Tuning a nanobody against a PilT domain protein

The target is a bacterial PilT domain protein. Its site is mostly helical, with a hydrophobic patch bordered by charged and polar side chains.

Target sequence: MSVEAFFDTNVLVYCFEPREPAKQKRALEMIDRALREGTGIVSTQVVQEFLNLATRKFAHAFTGNDLRAFLDSVLAPLCQVFPDANLFRSALEVKDETGYSFYDSLIVAGALRAGCVRLYSEDLQDGRTIRGLRIENPFLV

Starting nanobody: EVQLVESGGGLVQAGESLRLSCAASGSTSRILEMGWYRQPPGKQREGVAAIIKWGGTSYAESVKGRFAISKANAKNTVYLQMNSLRPEDTAVYYCKVLHGDTDYWGQGTQVTVSS

Folding the sequences together gives this model.
Amino acid sequence: MSVEAFFDTNVLVYCFEPREPAKQKRALEMIDRALREGTGIVSTQVVQEFLNLATRKFAHAFTGNDLRAFLDSVLAPLCQVFPDANLFRSALEVKDETGYSFYDSLIVAGALRAGCVRLYSEDLQDGRTIRGLRIENPFLV
Amino acid sequence: EVQLVESGGGLVQAGESLRLSCAASGSTSRILEMGWYRQPPGKQREGVAAIIKWGGTSYAESVKGRFAISKANAKNTVYLQMNSLRPEDTAVYYCKVLHGDTDYWGQGTQVTVSS
């Protein structure tokens, strides 16, 4: 199984941001492609961060079972990286190497463990390469 | 290609309800978002409500609590339930569908709300 890309949390968030229609369109297409083709993933950290935001910021956008359905149909199928001590050690090494925060370093470490070639994030440094992982902002023109 | 047909518009009194529907046909497997826009008389088209493929919804502030968007996936049909209608809701309502990276628009259905 070839895993091309890892998604940072804000890619998922843009799926629900109609005030940014170009970014929303791009995010919807990226997530749909990842689900159809099996070429993109997230970690438990991304799932946790998204659910925390969704229950606080998007509560009225998700009625009844909608958030649970999104978890089952989108988040769970994409979630391929689970925490253990080796992941945390890798995150500390990434933190030392990059100067990123611990939680940003953990995102990078998850993508590295999965063997991804790309990490899609709006917030991290576009164009930086870390051990063969290219960080890319998918929303740049 | 995707073709859209809106229905369910009409003339109603303030405080009444209408339900709009929009049926998508053609190549529907990559529909990522379905929604409703409206164009009031003499004004620009504005977003009303949208639903993404996986169930998340959004609403314009002016319609929150009064309008509800839903879809029937087996029929590729989106609905807009419009309750507590006001004269300012009078507009041509357009269905919009995002298919892949392309927006498709319906031909519009008139909703008129009298006092």
């Amino acid at each position: 199984m070839s895993v091309e890309a890892f998604f940072d949390t804000n890619v998922l968030v843009y799926c629900f941001e109609p005030r940014e229609p170009a970014k929303q369109k791009r995010a919807l297409e990226m997530i749909d492609r990842a689900l159809r083709e099996g070429t993109g993933i997230v970690s438990t950290q991304v799932v946790q961060e998204f659910l925390n935001l969704a229950t606080r910021k998007f509560a009225h956008a998700f009625t009844g079972n909608d958030l649970r359905a999104f978890l089952d149909s989108v988040l769970a199928p994409l979630c391929q990286v689970f925490p253990d001590a080796n992941l945390f050690r890798s995150a500390l090494e990434v933190k030392d190497e990059t100067g990123y925060s611990f939680y940003d370093s953990l995102i990078v470490a998850g993508a590295l463990r999965a063997g991804c070639v790309r990490l899609y994030s709006e917030d991290l440094q576009d164009g930086r390469t870390i051990r063969g992982l290219r960080i890319e902002n998918p929303f740049l023109v | 290609e995707v073709q859209l047909v809106e229905s369910g518009g009409g003339l109603v009194q303030a405080g009444e309800s209408l339900r709009l529907s929009c049926a998508a046909s053609g190549s529907t497997s990559r529909i990522l978002e379905m929604g409703w826009y409206r164009q009031p008389p003499g004004k620009q088209r504005e977003g009303v409500a949208a639903i993404i493929k996986w169930g998340g919804t959004s609403y314009a502030e002016s319609v929150k609590g009064r309008f509800a968007i839903s879809k029937a996936n087996a029929k590729n049909t989106v609905y807009l339930q419009m309750n507590s209608l006001r004269p300012e809701d009078t507009a041509v309502y357009y269905c919009k569908v995002l298919h892949g990276d392309t927006d498709y628009w319906g031909q519009g259905t008139q909703v008129t709300v009298s006092s």

Residues are numbered sequentially along each chain, with no antibody numbering scheme. Every structure and every effect on binding here is a computed prediction, and none is measured.

At the start, the binder's CDR2 lays Ile52 and Trp54 on the hydrophobic patch, while its Lys53 forms a salt bridge with target Asp32. In CDR1, Glu33 hydrogen-bonds to target Gln24, and in CDR3, Asp103 pairs with target Lys25. Each design is made from, and compared with, the best so far, called the template.

Judge the L98F/D101S design: does predicted binding drop? No, it climbs. In CDR3, Leu98 rests against target Lys25, and the larger Phe98 reaches target Leu28 as well. Asp101 grazes target Lys25, whereas Ser101 grazes target Glu29. Extra hydrophobic contact and less negative charge near Glu29 could each help. Both replacements enter the template.

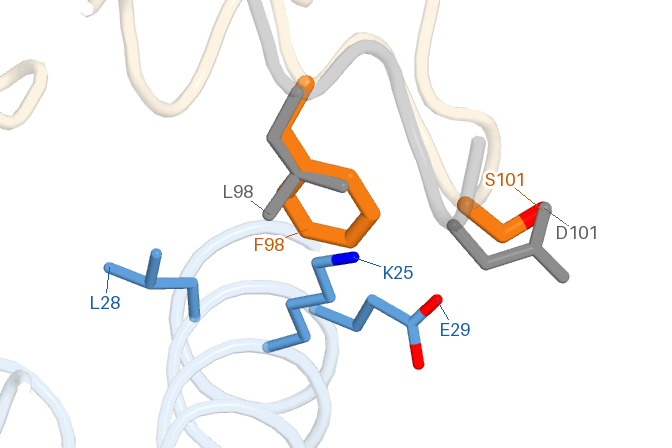
L98F/D101S beside target Lys25, Leu28 and Glu29, with old side chains gray, new ones orange and target residues blue. In every panel, a dashed line is a polar contact in that particular model; the text follows the consensus of the predictions, so the two can differ.

If E33Y/G55F/G56K were made, would predicted binding suffer? Yes, badly, and no reliable pose emerges. In the template, Glu33 only brushes target Gln24 and Leu28, and the CDR2 glycines skim target Asp66, with Gly56 also near Ala61. Glycine allows tight turns and close approach, so large side chains may crowd this loop, though Tyr33 could share the blame.

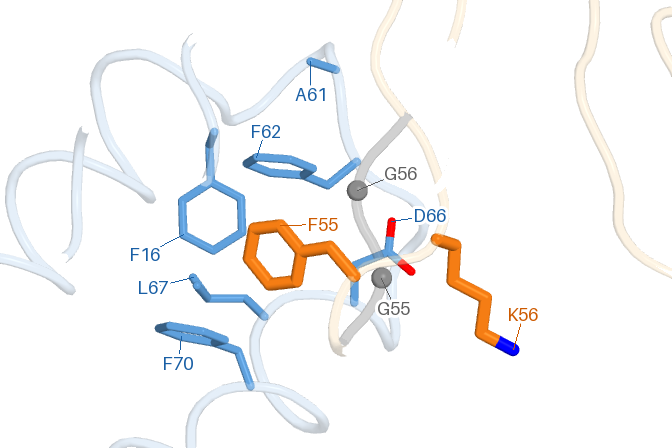
G55F/G56K with target Phe16, Ala61, Phe62, Asp66, Leu67 and Phe70.

Is E33V/W54N/S101K a predicted gain or loss for binding? Seemingly a large loss, with the binder's placement left uncertain. Glu33 and Ser101 touch the target only lightly, but Trp54 lies against target Leu28, Ile31, Asp32, Leu35, Phe70 and Val74. Small, polar asparagine cannot cover that largely greasy surface, which makes W54N the likeliest cause.

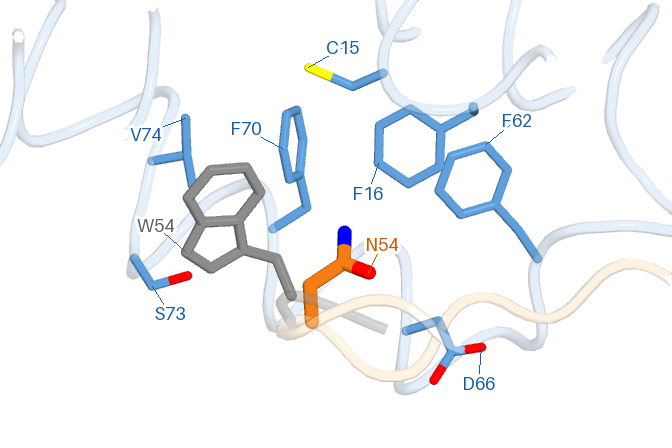
W54N overlaid on the template's pose, with target Cys15, Phe16, Phe62, Asp66, Phe70, Ser73 and Val74.

Following S58G/G100P, how does predicted binding compare with the template's? It is far worse, and the model settles on no trustworthy arrangement. Glycine removes the side chain that Ser58 in CDR2 sets against target Pro18. Proline restricts the CDR3 backbone where Gly100 passes target Glu29. Either could disturb the fit.

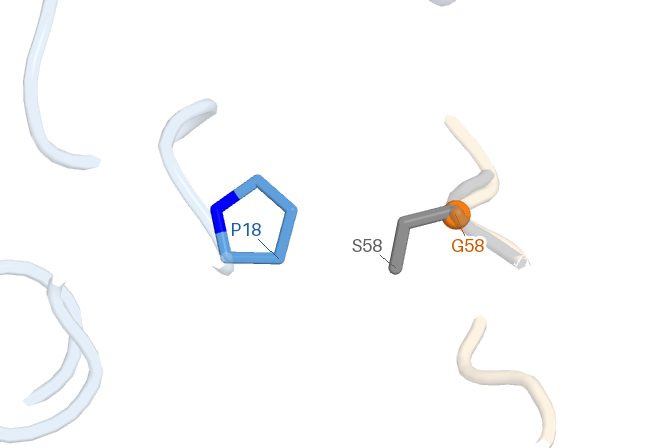
S58G overlaid on the template's pose, with target Pro18.

Is E33K/H99R predicted to be a stronger or weaker binder than the template? Stronger. Where Glu33 makes only glancing contact, Lys33 lies along target Gln24 and hydrogen-bonds to it, although the binder's Phe98 loses its contact with target Leu28. Neither histidine nor arginine at 99 holds a steady contact. The contacts point to lysine's long, donor-tipped chain, but an indirect contribution from Arg99 remains possible. Both are carried forward.

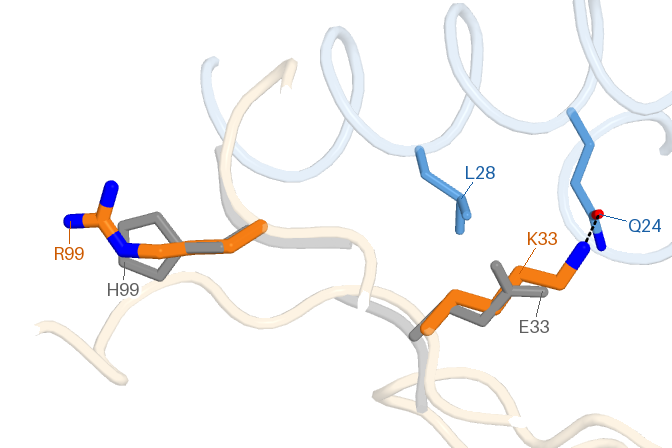
E33K/H99R with target Gln24 and Leu28.

Does K53N/F98R enhance predicted binding? No, it reduces it sharply, leaving no dependable pose. Neutral asparagine cannot keep the salt bridge between Lys53 and target Asp32. Arginine, meanwhile, puts positive charge where Phe98 leans on target Lys25, so both replacements look electrostatically unfavorable.

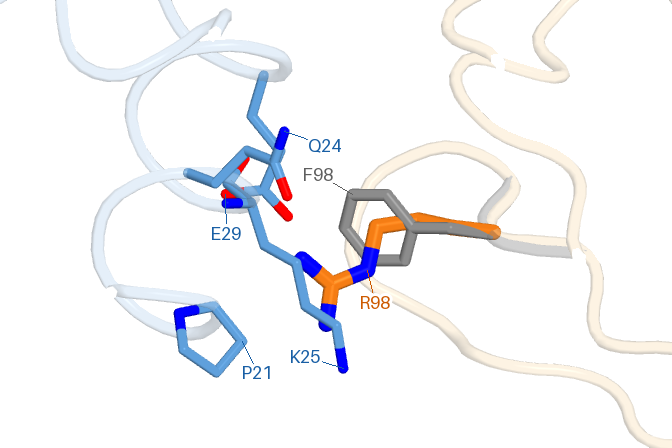
F98R overlaid on the template's pose, with target Pro21, Gln24, Lys25 and Glu29.

Judge S58I/F98Q/D103W: does modelled binding drop? Yes, steeply, and the binder cannot be placed with confidence. Isoleucine adds bulk where Ser58 meets target Pro18. The other replacements remove both the ring of Phe98 and the charge of Asp103, which together hold target Lys25. Losing that grip is a plausible explanation.

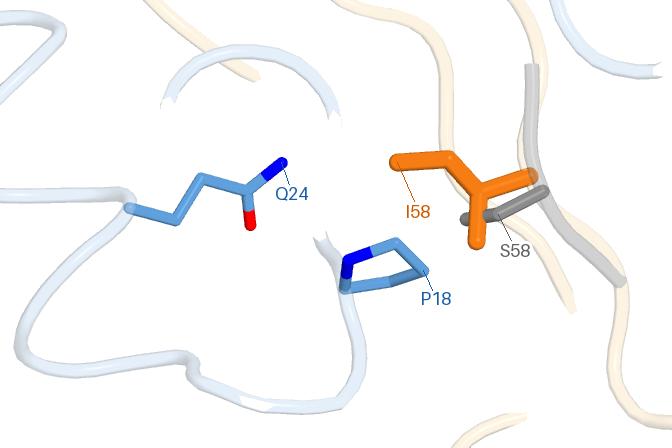
S58I overlaid on the template's pose, with target Pro18 and Gln24.

Would predicted binding suffer under F98Y/D103A? Yes, greatly, and the binder adopts a different pose. Tyr98 sits against target Ala61 instead of Lys25, and Ala103 has no lasting contact where Asp103 had a salt bridge. Since tyrosine keeps the aromatic ring, the missing charge seems the likelier reason for the shift.

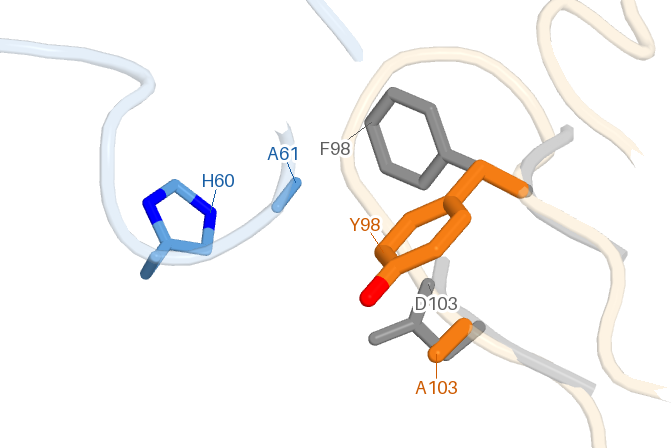
F98Y/D103A with target His60 and Ala61, the template overlaid on this design's pose.

Would you call I52V/S101R a gain or a loss for predicted binding? Seemingly a heavy loss. Val52 keeps target Phe16 and Leu28 but no longer reaches Cys15 as Ile52 does. Arg101 turns serine's faint contact with target Glu29 into close packing and a salt bridge. The contacts do not readily explain so large a fall, though an exposed ion pair may be poor compensation for a looser hydrophobic fit.

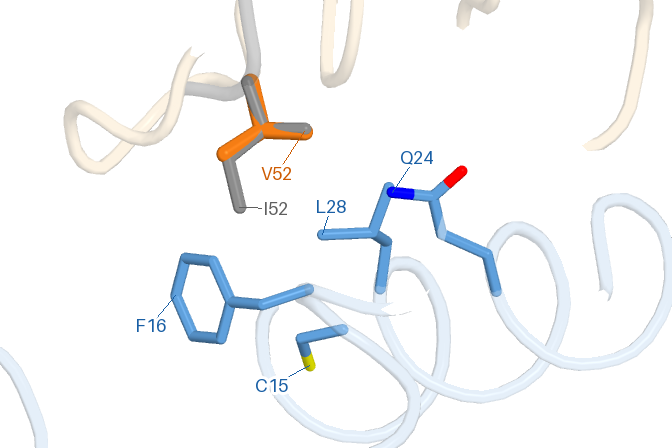
I52V with target Cys15, Phe16, Gln24 and Leu28.

After K53D/D103S, how does the binder compare with the template? It is predicted to bind much worse, with no credible pose. Lys53 pairs with target Asp32 and Asp103 with target Lys25, and neither salt bridge can survive these replacements. Asp53 would also bring a like charge toward Asp32.

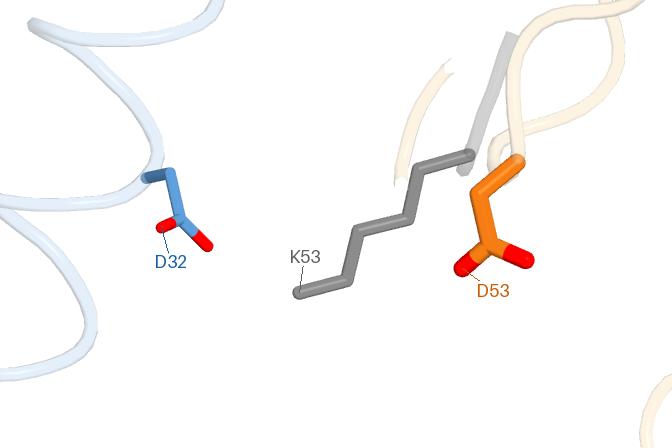
K53D overlaid on the template's pose, with target Asp32.

Is I52A/G100W expected to bind more strongly or more weakly? Far more weakly, and its position on the target is unresolved. Alanine is too short to fill the space Ile52 occupies against target Cys15, Phe16 and Leu28. Tryptophan adds a bulky ring where Gly100 just clears target Glu29. A cavity, crowding or both may be responsible.

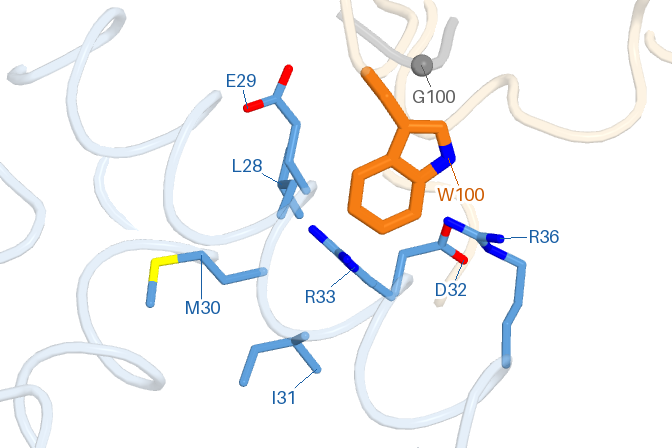
G100W overlaid on the template's pose, with target residues Leu28 through Arg33, and Arg36.

Does K53Q/D103M enhance modelled binding? No, it cuts it severely, and no convincing complex forms. Glutamine and methionine are flexible but uncharged, so the salt bridges to target Asp32 and Lys25 are again forfeited. The fall comes without any charge reversal, suggesting that at least one of these ion pairs matters in itself.

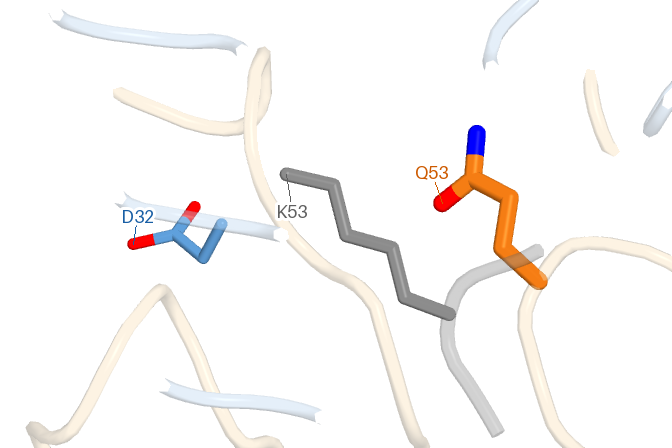
K53Q with target Asp32.

Consider L32R/F98Q: does predicted binding drop? Yes, a long way, with the pose in doubt. The binder's Leu32 in CDR1 nestles against target Leu28, Glu29 and Asp32. Arginine might seem suited to those acids, but it sacrifices a compact hydrophobic side chain, while glutamine removes the ring beside target Lys25. Nonpolar contact may be what both positions need.

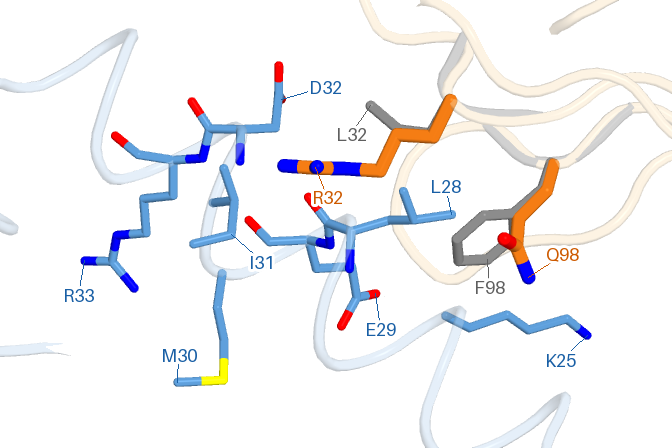
L32R/F98Q overlaid on the template's pose, with target Lys25 and residues Leu28 through Arg33.

If R30I/G55L were made, would binding be expected to suffer? Yes, severely, and the binder moves to another pose. Arg30 in CDR1 lies against target Arg36 despite their like charges, whereas Ile30 meets target Leu28. Gly55 only skirts target Asp66, but Leu55 contacts target Ala69 and Phe70. Relieving an apparent repulsion and adding greasy contacts seems not to make up for the original fit.

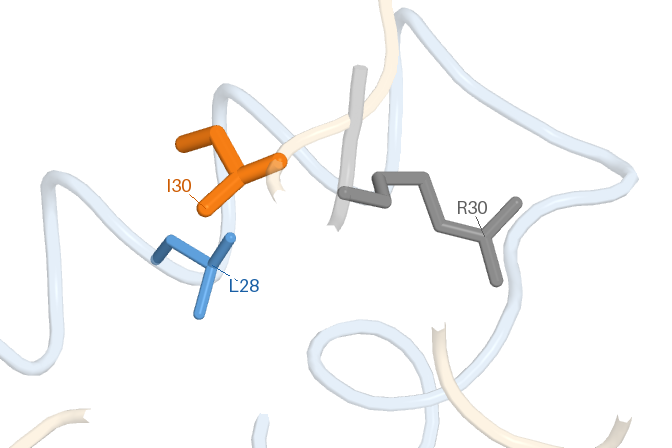
R30I with target Leu28, the template overlaid on this design's pose.

Is I52L/W54F a gain or a loss in predicted binding? Seemingly a major loss, with no well-defined pose. Both replacements stay hydrophobic, but leucine branches differently from Ile52 beside target Cys15 and Phe16, and phenylalanine is smaller than Trp54, which spans from target Leu28 to Phe70 and Val74. The patch appears to select for shape as well as greasiness.

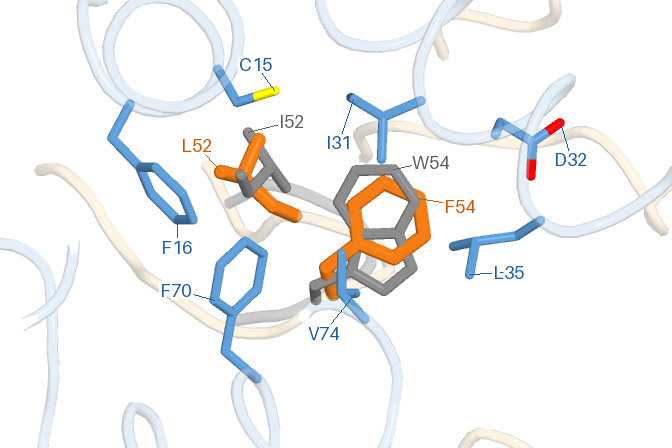
W54F/I52L with target Cys15, Phe16, Ile31, Asp32, Leu35, Phe70 and Val74.

Following G56R/G100I/S101P, how does computed binding compare with the template's? It is far poorer, and the docking is unreliable. Gly56 lightly touches target Phe16 and Ala61, while Gly100 and Ser101 brush target Glu29. Such faint contacts explain little, but added bulk and a rigid proline could distort CDR2 and CDR3.

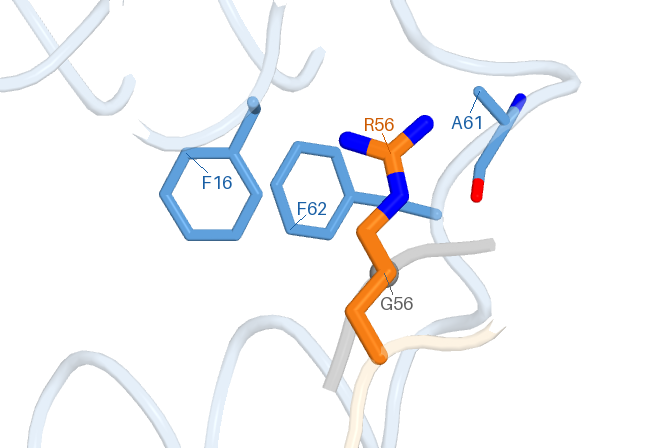
G56R with target Phe16, Ala61 and Phe62.

Is T57I/K96P a stronger or weaker binder in the prediction? Weaker, though less drastically than the preceding design. Ile57 in CDR2 keeps the backbone-to-backbone hydrogen bond that Thr57 makes with target Ala61. Pro96 removes the like charge that Lys96 holds near target Lys25 and makes no steady contact. The contacts do not account for the decline; proline may strain the base of CDR3, or position 57 may prefer a polar side chain.

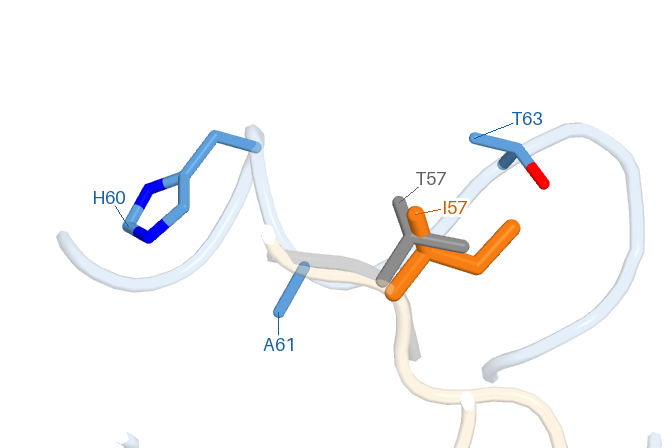
T57I with target His60, Ala61 and Thr63.

Does T57K/F98Y/G100D enhance predicted binding? Yes, it does. Lys57 retains the backbone bond to target Ala61 and adds a hydrogen bond to target Thr63. Tyr98 stays on target Lys25 and also lies against and hydrogen-bonds to target Glu29. Asp100, like glycine, only grazes Glu29, but the binder's Ser101 gains a backbone hydrogen bond to it. Tyrosine fits here with Asp103 present, which supports the suspicion that D103A drives the loss in F98Y/D103A. No single replacement can take the credit, and all three are kept.

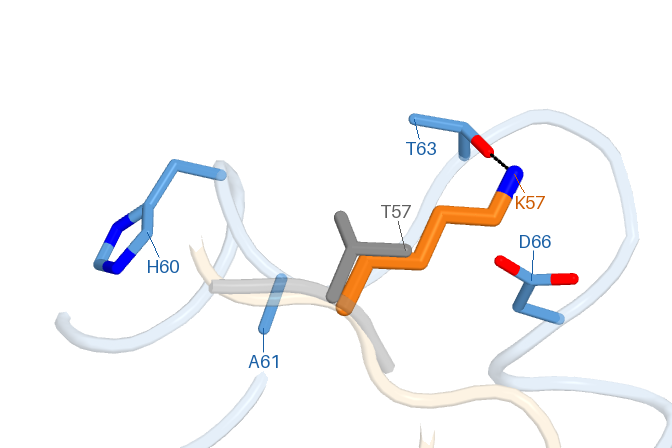
T57K with target His60, Ala61, Thr63 and Asp66.

This design is the best overall. It differs from the start by E33K/T57K/L98Y/H99R/G100D/D101S, has a confidently modelled interface and is predicted to bind far better.

Final nanobody: EVQLVESGGGLVQAGESLRLSCAASGSTSRILKMGWYRQPPGKQREGVAAIIKWGGKSYAESVKGRFAISKANAKNTVYLQMNSLRPEDTAVYYCKVYRDSTDYWGQGTQVTVSS

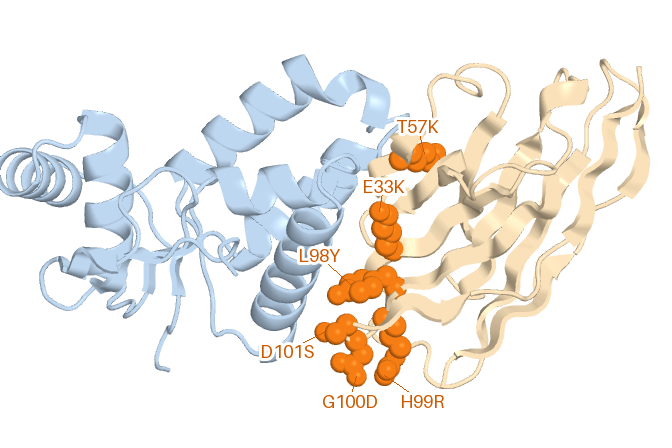
The whole final complex, with the target pale blue, the binder pale orange and side chains that differ from the start as orange spheres.

The predictions favor a closely fitted hydrophobic center: binder Trp54 over target Leu28, Ile31, Leu35, Phe70 and Val74, Ile52 against target Cys15, Phe16 and Leu28, and Leu32 beside target Leu28. Around it, they favor a positive side chain at binder position 53 for target Asp32 and a negative one at 103 for target Lys25. Gains accompany lysines at 33 and 57, which hydrogen-bond to target Gln24 and Thr63, and an aromatic ring at 98 against target Lys25, with tyrosine also reaching Glu29.

They disfavor shrinking or reshaping residues 52 and 54, removing either salt bridge, enlarging Gly55 or Gly56, replacing Ser58, putting bulky hydrophobic residues at 100 and introducing proline into CDR3. Every design changes several residues at once, so these preferences are inferences from combinations.